User: The target is ester cyclase from Nocardiaceae, and the binder is a minibinder.
Target sequence: MLSQSLWPIESCGSTGGCGNRIADHDRCCGSRVGNLETPPPEGDSALDLFRSAYADPVIINDTPFTCAQLVDRARATHKAFADLEMEVVDRIDAGDKAAVAFRQSGKHVAALPMPGAVEPSGHVVSGIGMDIFTIVDDRIARIWVVSELLSQLVRG
Starting binder sequence: GLIDIIVEGTPEEAFRVLEEEVAKVVKDKDLQERLKNYKRDFIFLQVGATLKFKLEDKNGRIYRFKIKRLAENKFRIEVA

In silico complex, binder last:
């Protein structure tokens, strides 16, 4: 499931606010695994993979996200869990839309880099979720998503 | 299980091997076509992660798929 690599980023929101900025560059310098912080010129990057499957930007729960942001979110999610597992439990395909019900689980080993993230428990967490995808020109252009697993990882 | 193999190859090559192995043991062509709906999930599966799904044939038999990406170009594929 593409959402296994990309957690819904519905989070948090952000309203309110206003433009404060938090462009926190220091968080991205922590990892060199995969070392995909810059796009390779020849296109074997994670960014090129995401652009082959997603619109740039893609709309997730009414918020636009660039493919570069999706790469960062996928890396953060992969780092937060050991033994990540996704099971598609039901799926309906109808033209340019697909609906997917899924279970996800993983051992929670690092906090997600977002406001309100809870400390890692070191235990397996699991939950169900659902996606509705809209596909345009063979790319996912819109996602509606809810995920119980991600909701457990952020305070309120 | 019906299939339990390790495939070394790119994600695209490994998915093609999965399709070929399924076609040998499951003759339901609609099931074979629905398997393609999981190609994107297969290709995006991160190293160390597991993808599971099921497909049902015209007679109501359920085939359970479990794919683990062991390394960048190495997959374990199980169908039961």
């Amino acid at each position: 499931m593409l959402s296994q690599s990309l957690w819904p980023i519905e989070s948090c929101g952000s309203t309110g606010g206003c433009g404060n900025r938090i462009a926190d560059h220091d968080r991205c310098c922590g990892s060199r695994v995969g070392n995909l912080e810059t796009p390779p010129p020849e296109g074997d990057s994670a960014l090129d993979l995401f652009r082959s499957a997603y619109a740039d930007p893609v709309i997730i729960n009414d918020t636009p996200f660039t493919c570069a942001q999706l790469v960062d979110r996928a890396r953060a999610t992969h780092k937060a869990f050991a033994d990540l597992e996704m099971e598609v439990v039901d799926r309906i395909d109808a033209g340019d839309k697909a609906a997917v019900a899924f279970r996800q689980s993983g051992k929670h080993v690092a906090a997600l880099p977002m406001p309100g993230a809870v400390e890692p428990s070191g235990h397996v967490v699991s939950g169900i979720g659902m996606d509705i995808f809209t596909i345009v020109d063979d790319r996912i252009a819109r996602i509606w998503v809810v995920s119980e697993l991600l909701s457990q990882l952020v305070r309120g | 299980g019906l299939i339990d193999i390790i495939v070394e190859g790119t994600p695209e090559e490994a998915f093609r091997v999965l399709e070929e192995e399924v076609a040998k043991v499951v003759k339901d062509k609609d099931l074979q076509e629905r398997l393609k709906n999981y190609k994107r999930d297969f290709i995006f599966l991160q190293v160390g992660a597991t993808l599971k799904f099921k497909l049902e044939d015209k007679n109501g038999r359920i085939y359970r798929f479990k794919i683990k990406r062991l390394a960048e170009n190495k997959f374990r594929i199980e169908v039961a």
Nothing here was tested in the lab; the structures and every effect on binding are a model's predictions. The first round combines three mutations: alanine in place of Asn37, serine in place of Phe44 and proline in place of Ile62. In helix 2, Asn37 packs on the target's Arg91 and hydrogen-bonds to its Asp93, while Phe44 sits against the target's Leu2, Leu49, Phe50 and Ala53. Ile62, in strand 3, has no steady target contact. Could I trouble you to assess whether this trio is predicted to make a better or a worse binder?

Model: A much worse binder, by prediction, so the starting design remains the current lead. Ala37 still packs on Arg91 but loses the bond to Asp93, and Ser44 only grazes the target's Met1 and Leu49. Serine is probably too small and polar for that greasy pocket, though the round can't separate the three mutations.

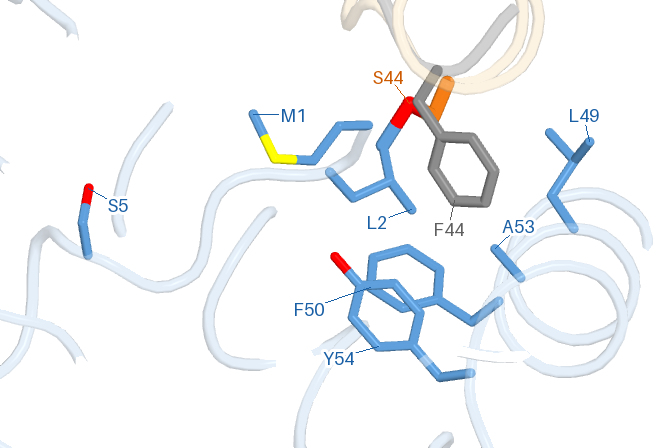
Close-up of serine (orange) in place of the binder's Phe44 (gray), with the target's Met1, Leu2, Ser5, Leu49, Phe50, Ala53 and Tyr54 in blue. The close-ups each come from a single predicted structure, whose polar contacts are dashed; the text goes by what most predictions agree on, which may be fewer bonds.

User: Next, tyrosine in place of Gln46, a loop residue that packs on the target's His78. Had the design carried it, would the binder be expected to hold the target more firmly?

Model: No, about as firmly as before, according to the model, and the lead is unchanged. Tyr46 spreads over the target's Ala74, Thr77, His78 and Leu84. The contacts don't explain why this wider reach brings no predicted gain.

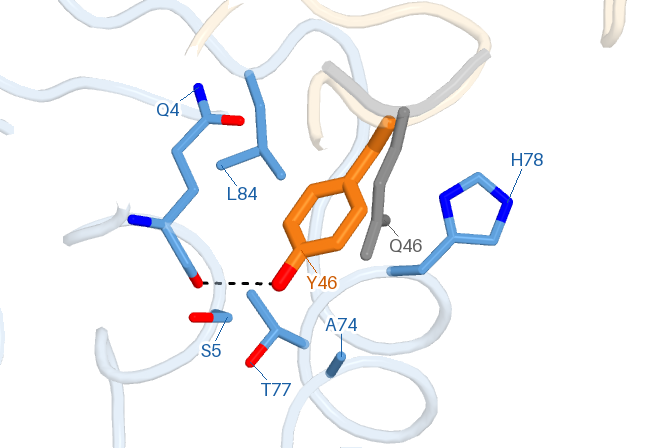
Close-up of tyrosine in place of the binder's Gln46, with the target's Gln4, Ser5, Ala74, Thr77, His78 and Leu84.

User: Lys54, in strand 2, just brushes the target's Val88 and Val89. True or false: the variant with tyrosine in place of Lys54 is predicted to bind less tightly than the current lead does.

Model: False; predicted binding is roughly equal, and the lead stays. Tyr54 now packs on Val89. This position probably carries little of the interface, whether its side chain is charged or aromatic.

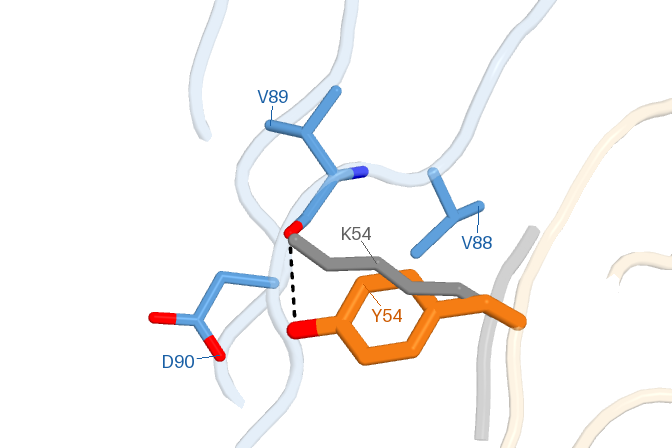
Close-up of tyrosine in place of the binder's Lys54, with the target's Val88, Val89 and Asp90.

User: Now three mutations at once: valine in place of Gln46, threonine in place of Ala49 and lysine in place of Thr50. Gln46 packs on the target's His78 and Ala49 on its Leu84. Thr50 packs on Glu85 and pairs backbone to backbone with Leu84 and Met86. Could I trouble you to assess whether the model expects a better or a worse binder?

Model: A far worse one is expected, so the lead stands. Yet all three new residues keep the contacts of the old ones, and the binder's Leu45 even gains packing on the target's Met1. The contacts don't account for the drop, and no single mutation can be blamed.

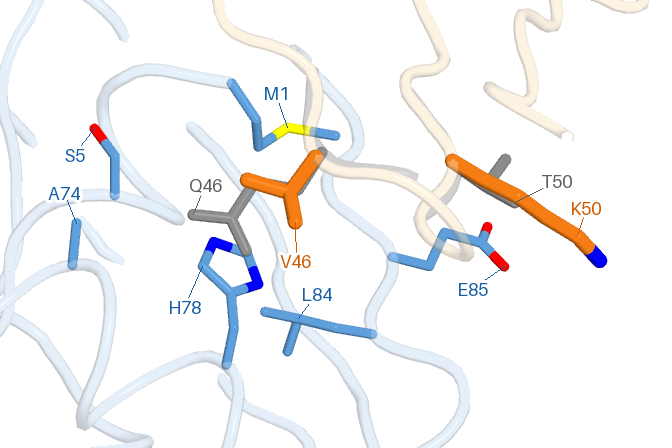
Close-up of lysine in place of the binder's Thr50 and valine in place of Gln46, with the target's Met1, Ser5, Ala74, His78, Leu84 and Glu85.

User: The next round puts alanine in place of Tyr38, glutamate in place of Gln46 and glutamine in place of Val47. Tyr38 lies on the target's Val88 and Arg91, Gln46 packs on His78, and Val47 only skims His78. Had the design carried all three, would the binder be predicted to hold on more firmly?

Model: No, much less firmly, by prediction, and the lead is kept. The model settles on no reliable placement for this variant, so there are no new contacts to read. Alanine does remove the broad aromatic ring at position 38, which may be part of the loss.

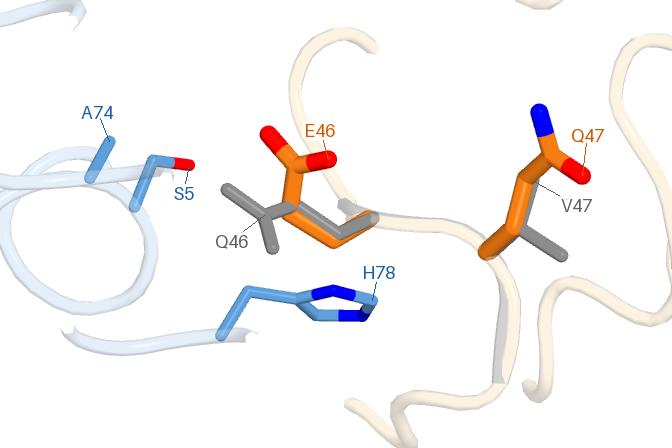
Close-up of glutamate in place of the binder's Gln46 and glutamine in place of Val47, laid onto the earlier design's pose, with the target's Ser5, Ala74 and His78.

User: Back to Phe44, which packs on the target's Leu2, Leu49, Phe50 and Ala53. True or false: the variant with leucine in place of Phe44 is predicted to bind less tightly than the current lead.

Model: False; it is predicted to bind more tightly, and it becomes the current lead. Leu44 gives up Leu2 but keeps Leu49, Phe50 and Ala53 and adds Tyr54, while the binder's Arg40 now packs on the target's Ile140. Leucine is greasy like phenylalanine but smaller, which probably suits this pocket.

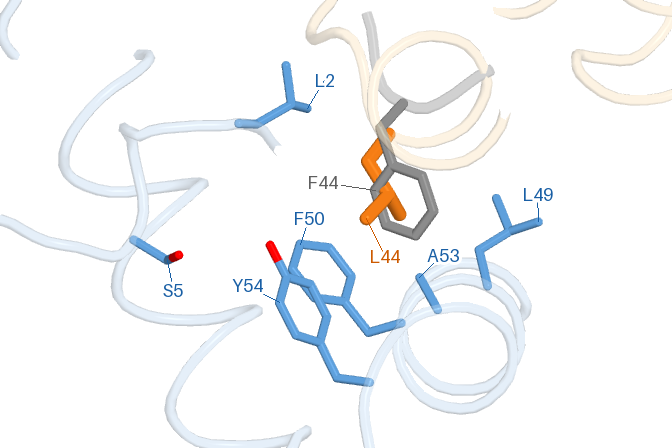
Close-up of leucine in place of the binder's Phe44, with the target's Leu2, Ser5, Leu49, Phe50, Ala53 and Tyr54.

User: With Leu44 carried forward, consider phenylalanine in place of Arg40. In helix 2, Arg40 packs on the target's Ala53 and Ile140, forms a salt bridge with Asp138 and hydrogen-bonds to that residue's backbone. Could I trouble you to assess whether this is modelled as a better or a worse binder?

Model: A worse binder, in the model's view, so Arg40 stays. Phe40 packs on Ser52 and Ala53 but misses Ile140, and the binder's Asp41 and Leu44 lose their hold on Met1 and Tyr54. An uncharged ring can't replace the salt bridge, and here it probably finds too little greasy surface in exchange.

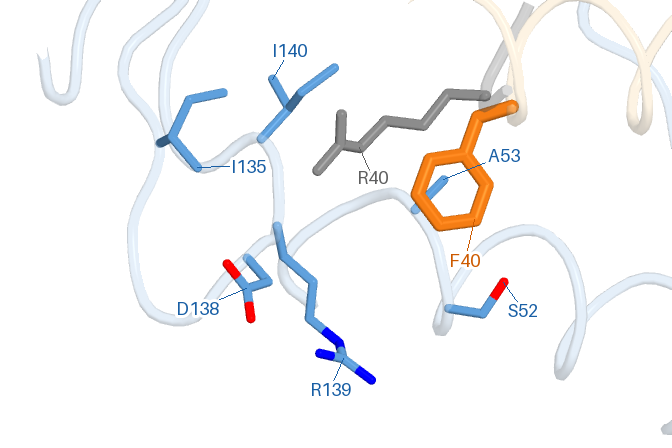
Close-up of phenylalanine in place of the binder's Arg40, with the target's Ser52, Ala53, Ile135, Asp138, Arg139 and Ile140.

User: Another trio: phenylalanine in place of Tyr38, arginine in place of Leu44 and arginine in place of Lys52. Tyr38 packs on the target's Val88 and Arg91, and Leu44 on Leu49, Phe50, Ala53 and Tyr54. Lys52, in strand 2, packs on Glu85 and Glu87, has a salt bridge with Glu85, and pairs by backbone with Met86 and Val88. Had the design carried these, would its predicted grip be firmer?

Model: No, far less firm, as predicted, and the lead holds. The binder sits differently: Phe38 keeps its contacts, Arg52 forms salt bridges with the target's Glu37 and Glu85, and Arg44 pairs with Asp138, leaving the greasy pocket. Charge at position 44 is the likeliest problem, though the mutations came together.

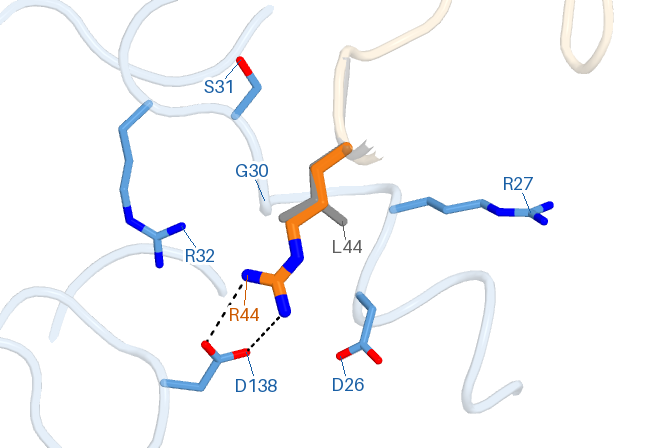
Close-up of arginine in place of the binder's Leu44, the old binder laid onto the new pose, with the target's Asp26, Arg27, Gly30, Ser31, Arg32 and Asp138.

User: Now a pair: tyrosine in place of Glu12 and glutamate in place of Asp41. Glu12, in helix 1, has no steady target contact, and Asp41 packs on the target's Met1. True or false: this variant is predicted to bind less tightly than the current lead.

Model: False; it is predicted to bind more tightly, and both mutations are carried forward. Tyr12 packs on the target's Pro39, Pro40 and Leu49 and hydrogen-bonds to Ser52 and to the backbone of Asn35. Glu41 forms a salt bridge with Arg91, and the binder's Thr10 and Pro11 now touch the target's Asp44. Tyrosine, both aromatic and polar, probably suits this mixed surface, but the pair's shares can't be split.

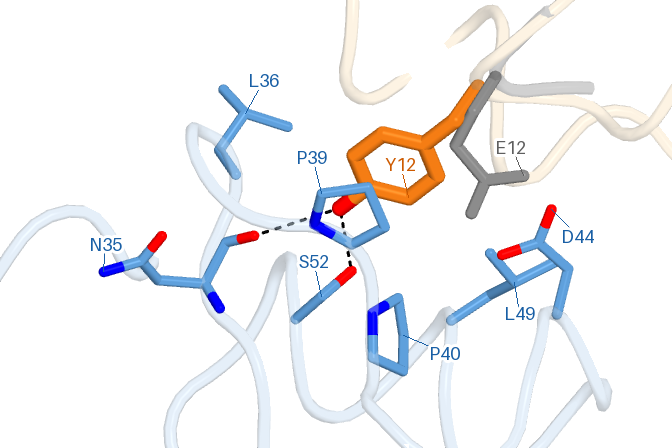
Close-up of tyrosine in place of the binder's Glu12, with the target's Asn35, Leu36, Pro39, Pro40, Asp44, Leu49 and Ser52.

User: Next come arginine in place of Asn37, threonine in place of Arg40 and leucine in place of Val47. Asn37 packs on the target's Arg91, bonds to it through its backbone, and hydrogen-bonds to Asp93. Arg40 packs on Leu36, Ala53, Ile135 and Ile140 and holds Asp138 by salt bridge and hydrogen bond. Val47 has a backbone hydrogen bond to His78. Could I trouble you to assess whether a better or a worse binder is predicted?

Model: A far worse binder is predicted, so none of the three is kept. Arg37 holds its place and gains a salt bridge with Asp93, but Thr40 merely grazes Ala53 and Ile140, and Leu47 has no steady contact. The binder's Pro11 and Tyr12 also lose some of theirs. Threonine is probably too short, and it lacks the charge to pair with Asp138.

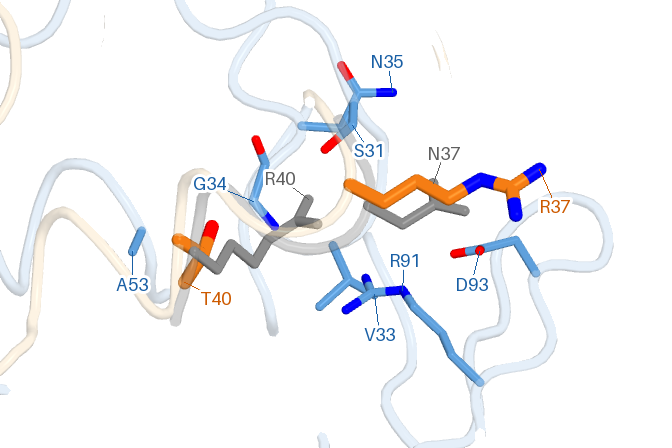
Close-up of threonine in place of the binder's Arg40 and arginine in place of Asn37, with the target's Ser31, Val33, Gly34, Asn35, Ala53, Arg91 and Asp93.

User: Leu51, in strand 2, scarcely meets the target's Met86. Had the design carried lysine in place of Leu51, would the binder be expected to grip more firmly?

Model: No, much less firmly, on the model's estimate, and Leu51 remains. No dependable pose emerges, so there are no new contacts to compare. Leu51's faint contact doesn't explain so large a drop; perhaps a charge is poorly tolerated there.

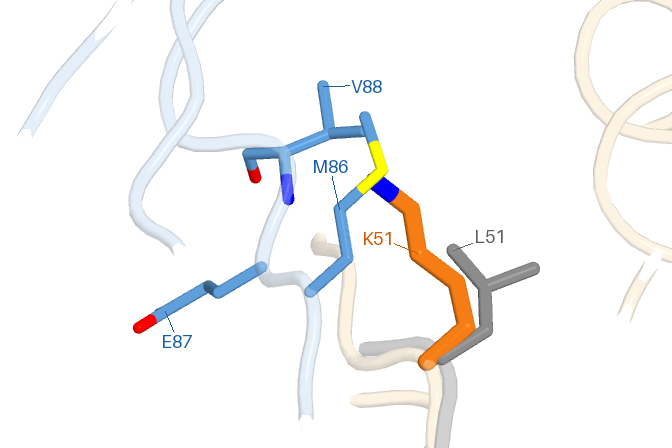
Close-up of lysine in place of the binder's Leu51, laid onto the earlier design's pose, with the target's Met86, Glu87 and Val88.

User: Three more together: leucine in place of Tyr38, methionine in place of Ala49 and tyrosine in place of Leu51. Tyr38 packs on the target's Val88 and Arg91, Ala49 on Leu84, and Leu51 lightly touches Met86. True or false: the variant is predicted to bind less tightly than the current lead.

Model: True; it is predicted to bind far less tightly, and the lead is unchanged. Met49 packs on the target's Met1, Leu84 and Met86, and Tyr51 on Met1, Met86 and Val88. Leu38, however, keeps only Arg91, and the binder's Tyr12 loses its bond to the backbone of Asn35. Losing the aromatic ring at 38 may outweigh the added packing, but the round doesn't isolate it.

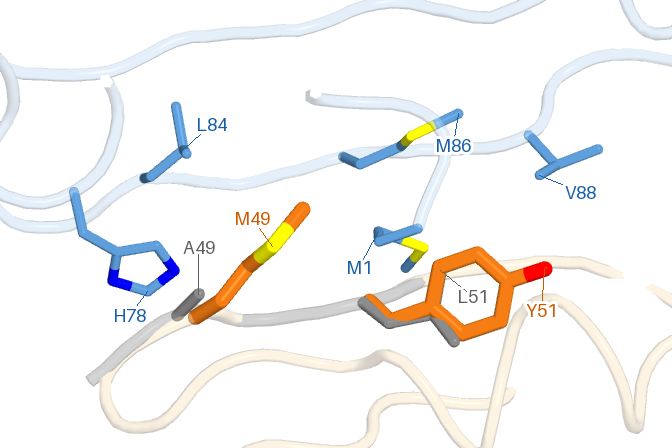
Close-up of methionine in place of the binder's Ala49 and tyrosine in place of Leu51, with the target's Met1, His78, Leu84, Met86 and Val88.

User: Then lysine in place of Gln46, glutamine in place of Leu51 and asparagine in place of Lys52. Gln46 packs on the target's His78 and Leu51 brushes Met86. Lys52 packs on Glu85 and Glu87, with a salt bridge to Glu85 and backbone pairing to Met86 and Val88. Could I trouble you to assess whether the prediction is a better or a worse binder?

Model: A far worse binder is the prediction, and the lead stays. Again the model offers no trustworthy pose, so the new contacts are unknown. Neutral asparagine can't form the salt bridge with Glu85, a likely part of the loss, but the three mutations are tangled together.

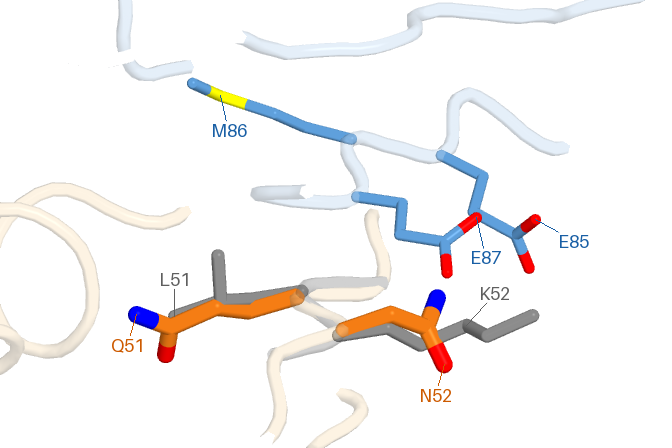
Close-up of asparagine in place of the binder's Lys52 and glutamine in place of Leu51, laid onto the earlier design's pose, with the target's Glu85, Met86 and Glu87.

User: Now leucine in place of Arg40 with methionine in place of Lys52. Arg40 packs on the target's Leu36, Ala53, Ile135 and Ile140 and is bound to Asp138; Lys52 has the Glu85 and Glu87 contacts just described. Had the design carried both, would its computed hold be firmer?

Model: No, far less firm, as computed, so both old residues stay. Leu40 packs only on Ala53. Met52 keeps its packing and backbone pairing but not the salt bridge, and the binder's Thr10 and Pro11 let go of the target's Asp44. Both mutations remove a positive charge that faced an acidic residue, which probably hurts.

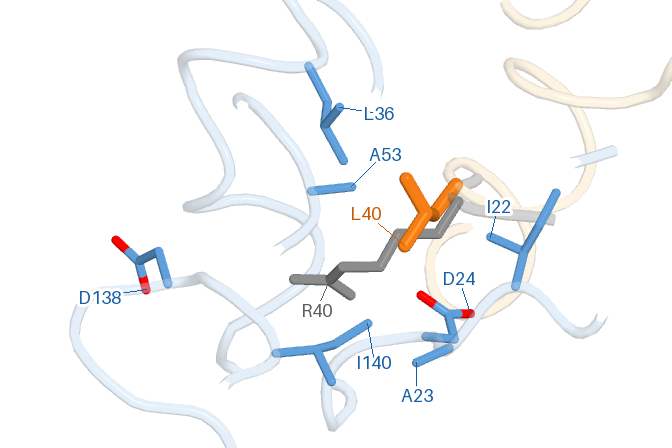
Close-up of leucine in place of the binder's Arg40, with the target's Ile22, Ala23, Asp24, Leu36, Ala53, Asp138 and Ile140.

User: Another trio: serine in place of Gly1, phenylalanine in place of Arg40 and leucine in place of Gln46. Gly1 has no steady target contact, Arg40 has the packing and Asp138 bonds already described, and Gln46 packs on the target's His78. True or false: this variant is predicted to bind less tightly than the current lead.

Model: False; it is predicted to bind more tightly, and all three mutations join the lead. Phe40 gives up Asp138 but packs on the target's Ala53, Ile135 and Ile140. Leu46 packs on Met1, Ala74 and Thr77, the binder's Val47 covers His78, and Ser1 touches nothing steadily. The contacts at Asp44 are lost. Greasy packing probably repays the lost salt bridge here, whereas Phe40 alone, in an earlier lead, missed Ile135 and Ile140.

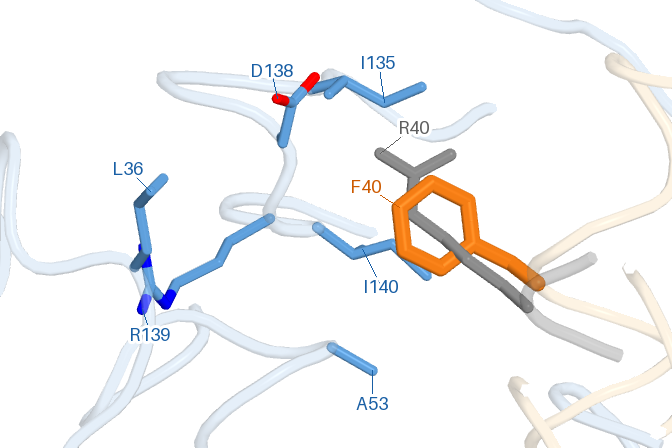
Close-up of phenylalanine in place of the binder's Arg40, with the target's Leu36, Ala53, Ile135, Asp138, Arg139 and Ile140.

User: Consider aspartate in place of Glu41, whose salt bridge is with the target's Arg91. Could I trouble you to assess whether that is predicted to give a better or a worse binder?

Model: A far worse binder, by prediction, so Glu41 is kept. Asp41 hydrogen-bonds to the backbone of the target's Met1 and Leu2 instead, and the binder's Pro11 loses Leu49. The charge is the same, but aspartate is shorter, which may be why the pairing with Arg91 goes; the starting design's Asp41 did make it, so this is tentative.

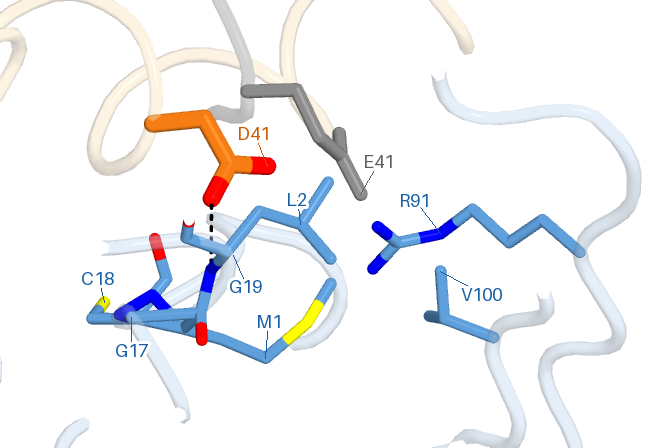
Close-up of aspartate in place of the binder's Glu41, with the target's Met1, Leu2, Gly17, Cys18, Gly19, Arg91 and Val100.

User: Which design finishes as the best?

Model: The lead carrying Ser1, Tyr12, Phe40, Glu41, Leu44 and Leu46, which is predicted to bind far better than the starting design.
Final binder sequence: SLIDIIVEGTPYEAFRVLEEEVAKVVKDKDLQERLKNYKFEFILLLVGATLKFKLEDKNGRIYRFKIKRLAENKFRIEVA

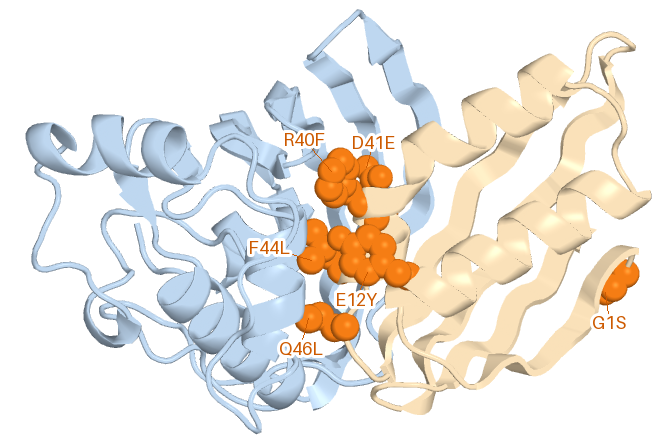
The whole final complex, with the target in pale blue, the binder in pale orange, and the side chains that differ from the start as orange spheres.

User: What, then, does this target want from a binder?

Model: The predictions favor a greasy, medium-sized side chain at position 44, facing the target's Leu2, Phe50, Ala53 and Tyr54. Leucine beats phenylalanine there, while serine and arginine appear only in losing combinations. Position 12 favors tyrosine, against Leu49 and Ser52, though it arrived together with Glu41. Glutamate at 41 has firmer support: changing it alone to aspartate is costly.

Position 40 depends on its surroundings. Arginine can pair with Asp138, or phenylalanine can pack on Ala53, Ile135 and Ile140; threonine and leucine came only in losing sets. At 46, leucine came with a gain and tyrosine alone was neutral, while valine, glutamate and lysine sat in losing sets.

Keeping Tyr38 over Val88 and Arg91, Asn37 by Asp93, and Lys52 against Glu85 looks prudent, since every set that altered them lost, though none tested them alone. Leu51 should not become lysine, even though it hardly touches the target. Position 54 seems free to vary. Above all, the predictions warn against putting polar or charged groups in the greasy pocket, against dropping charges that face the target's acidic residues without good packing in return, and against assuming that more contact means a better predicted binder.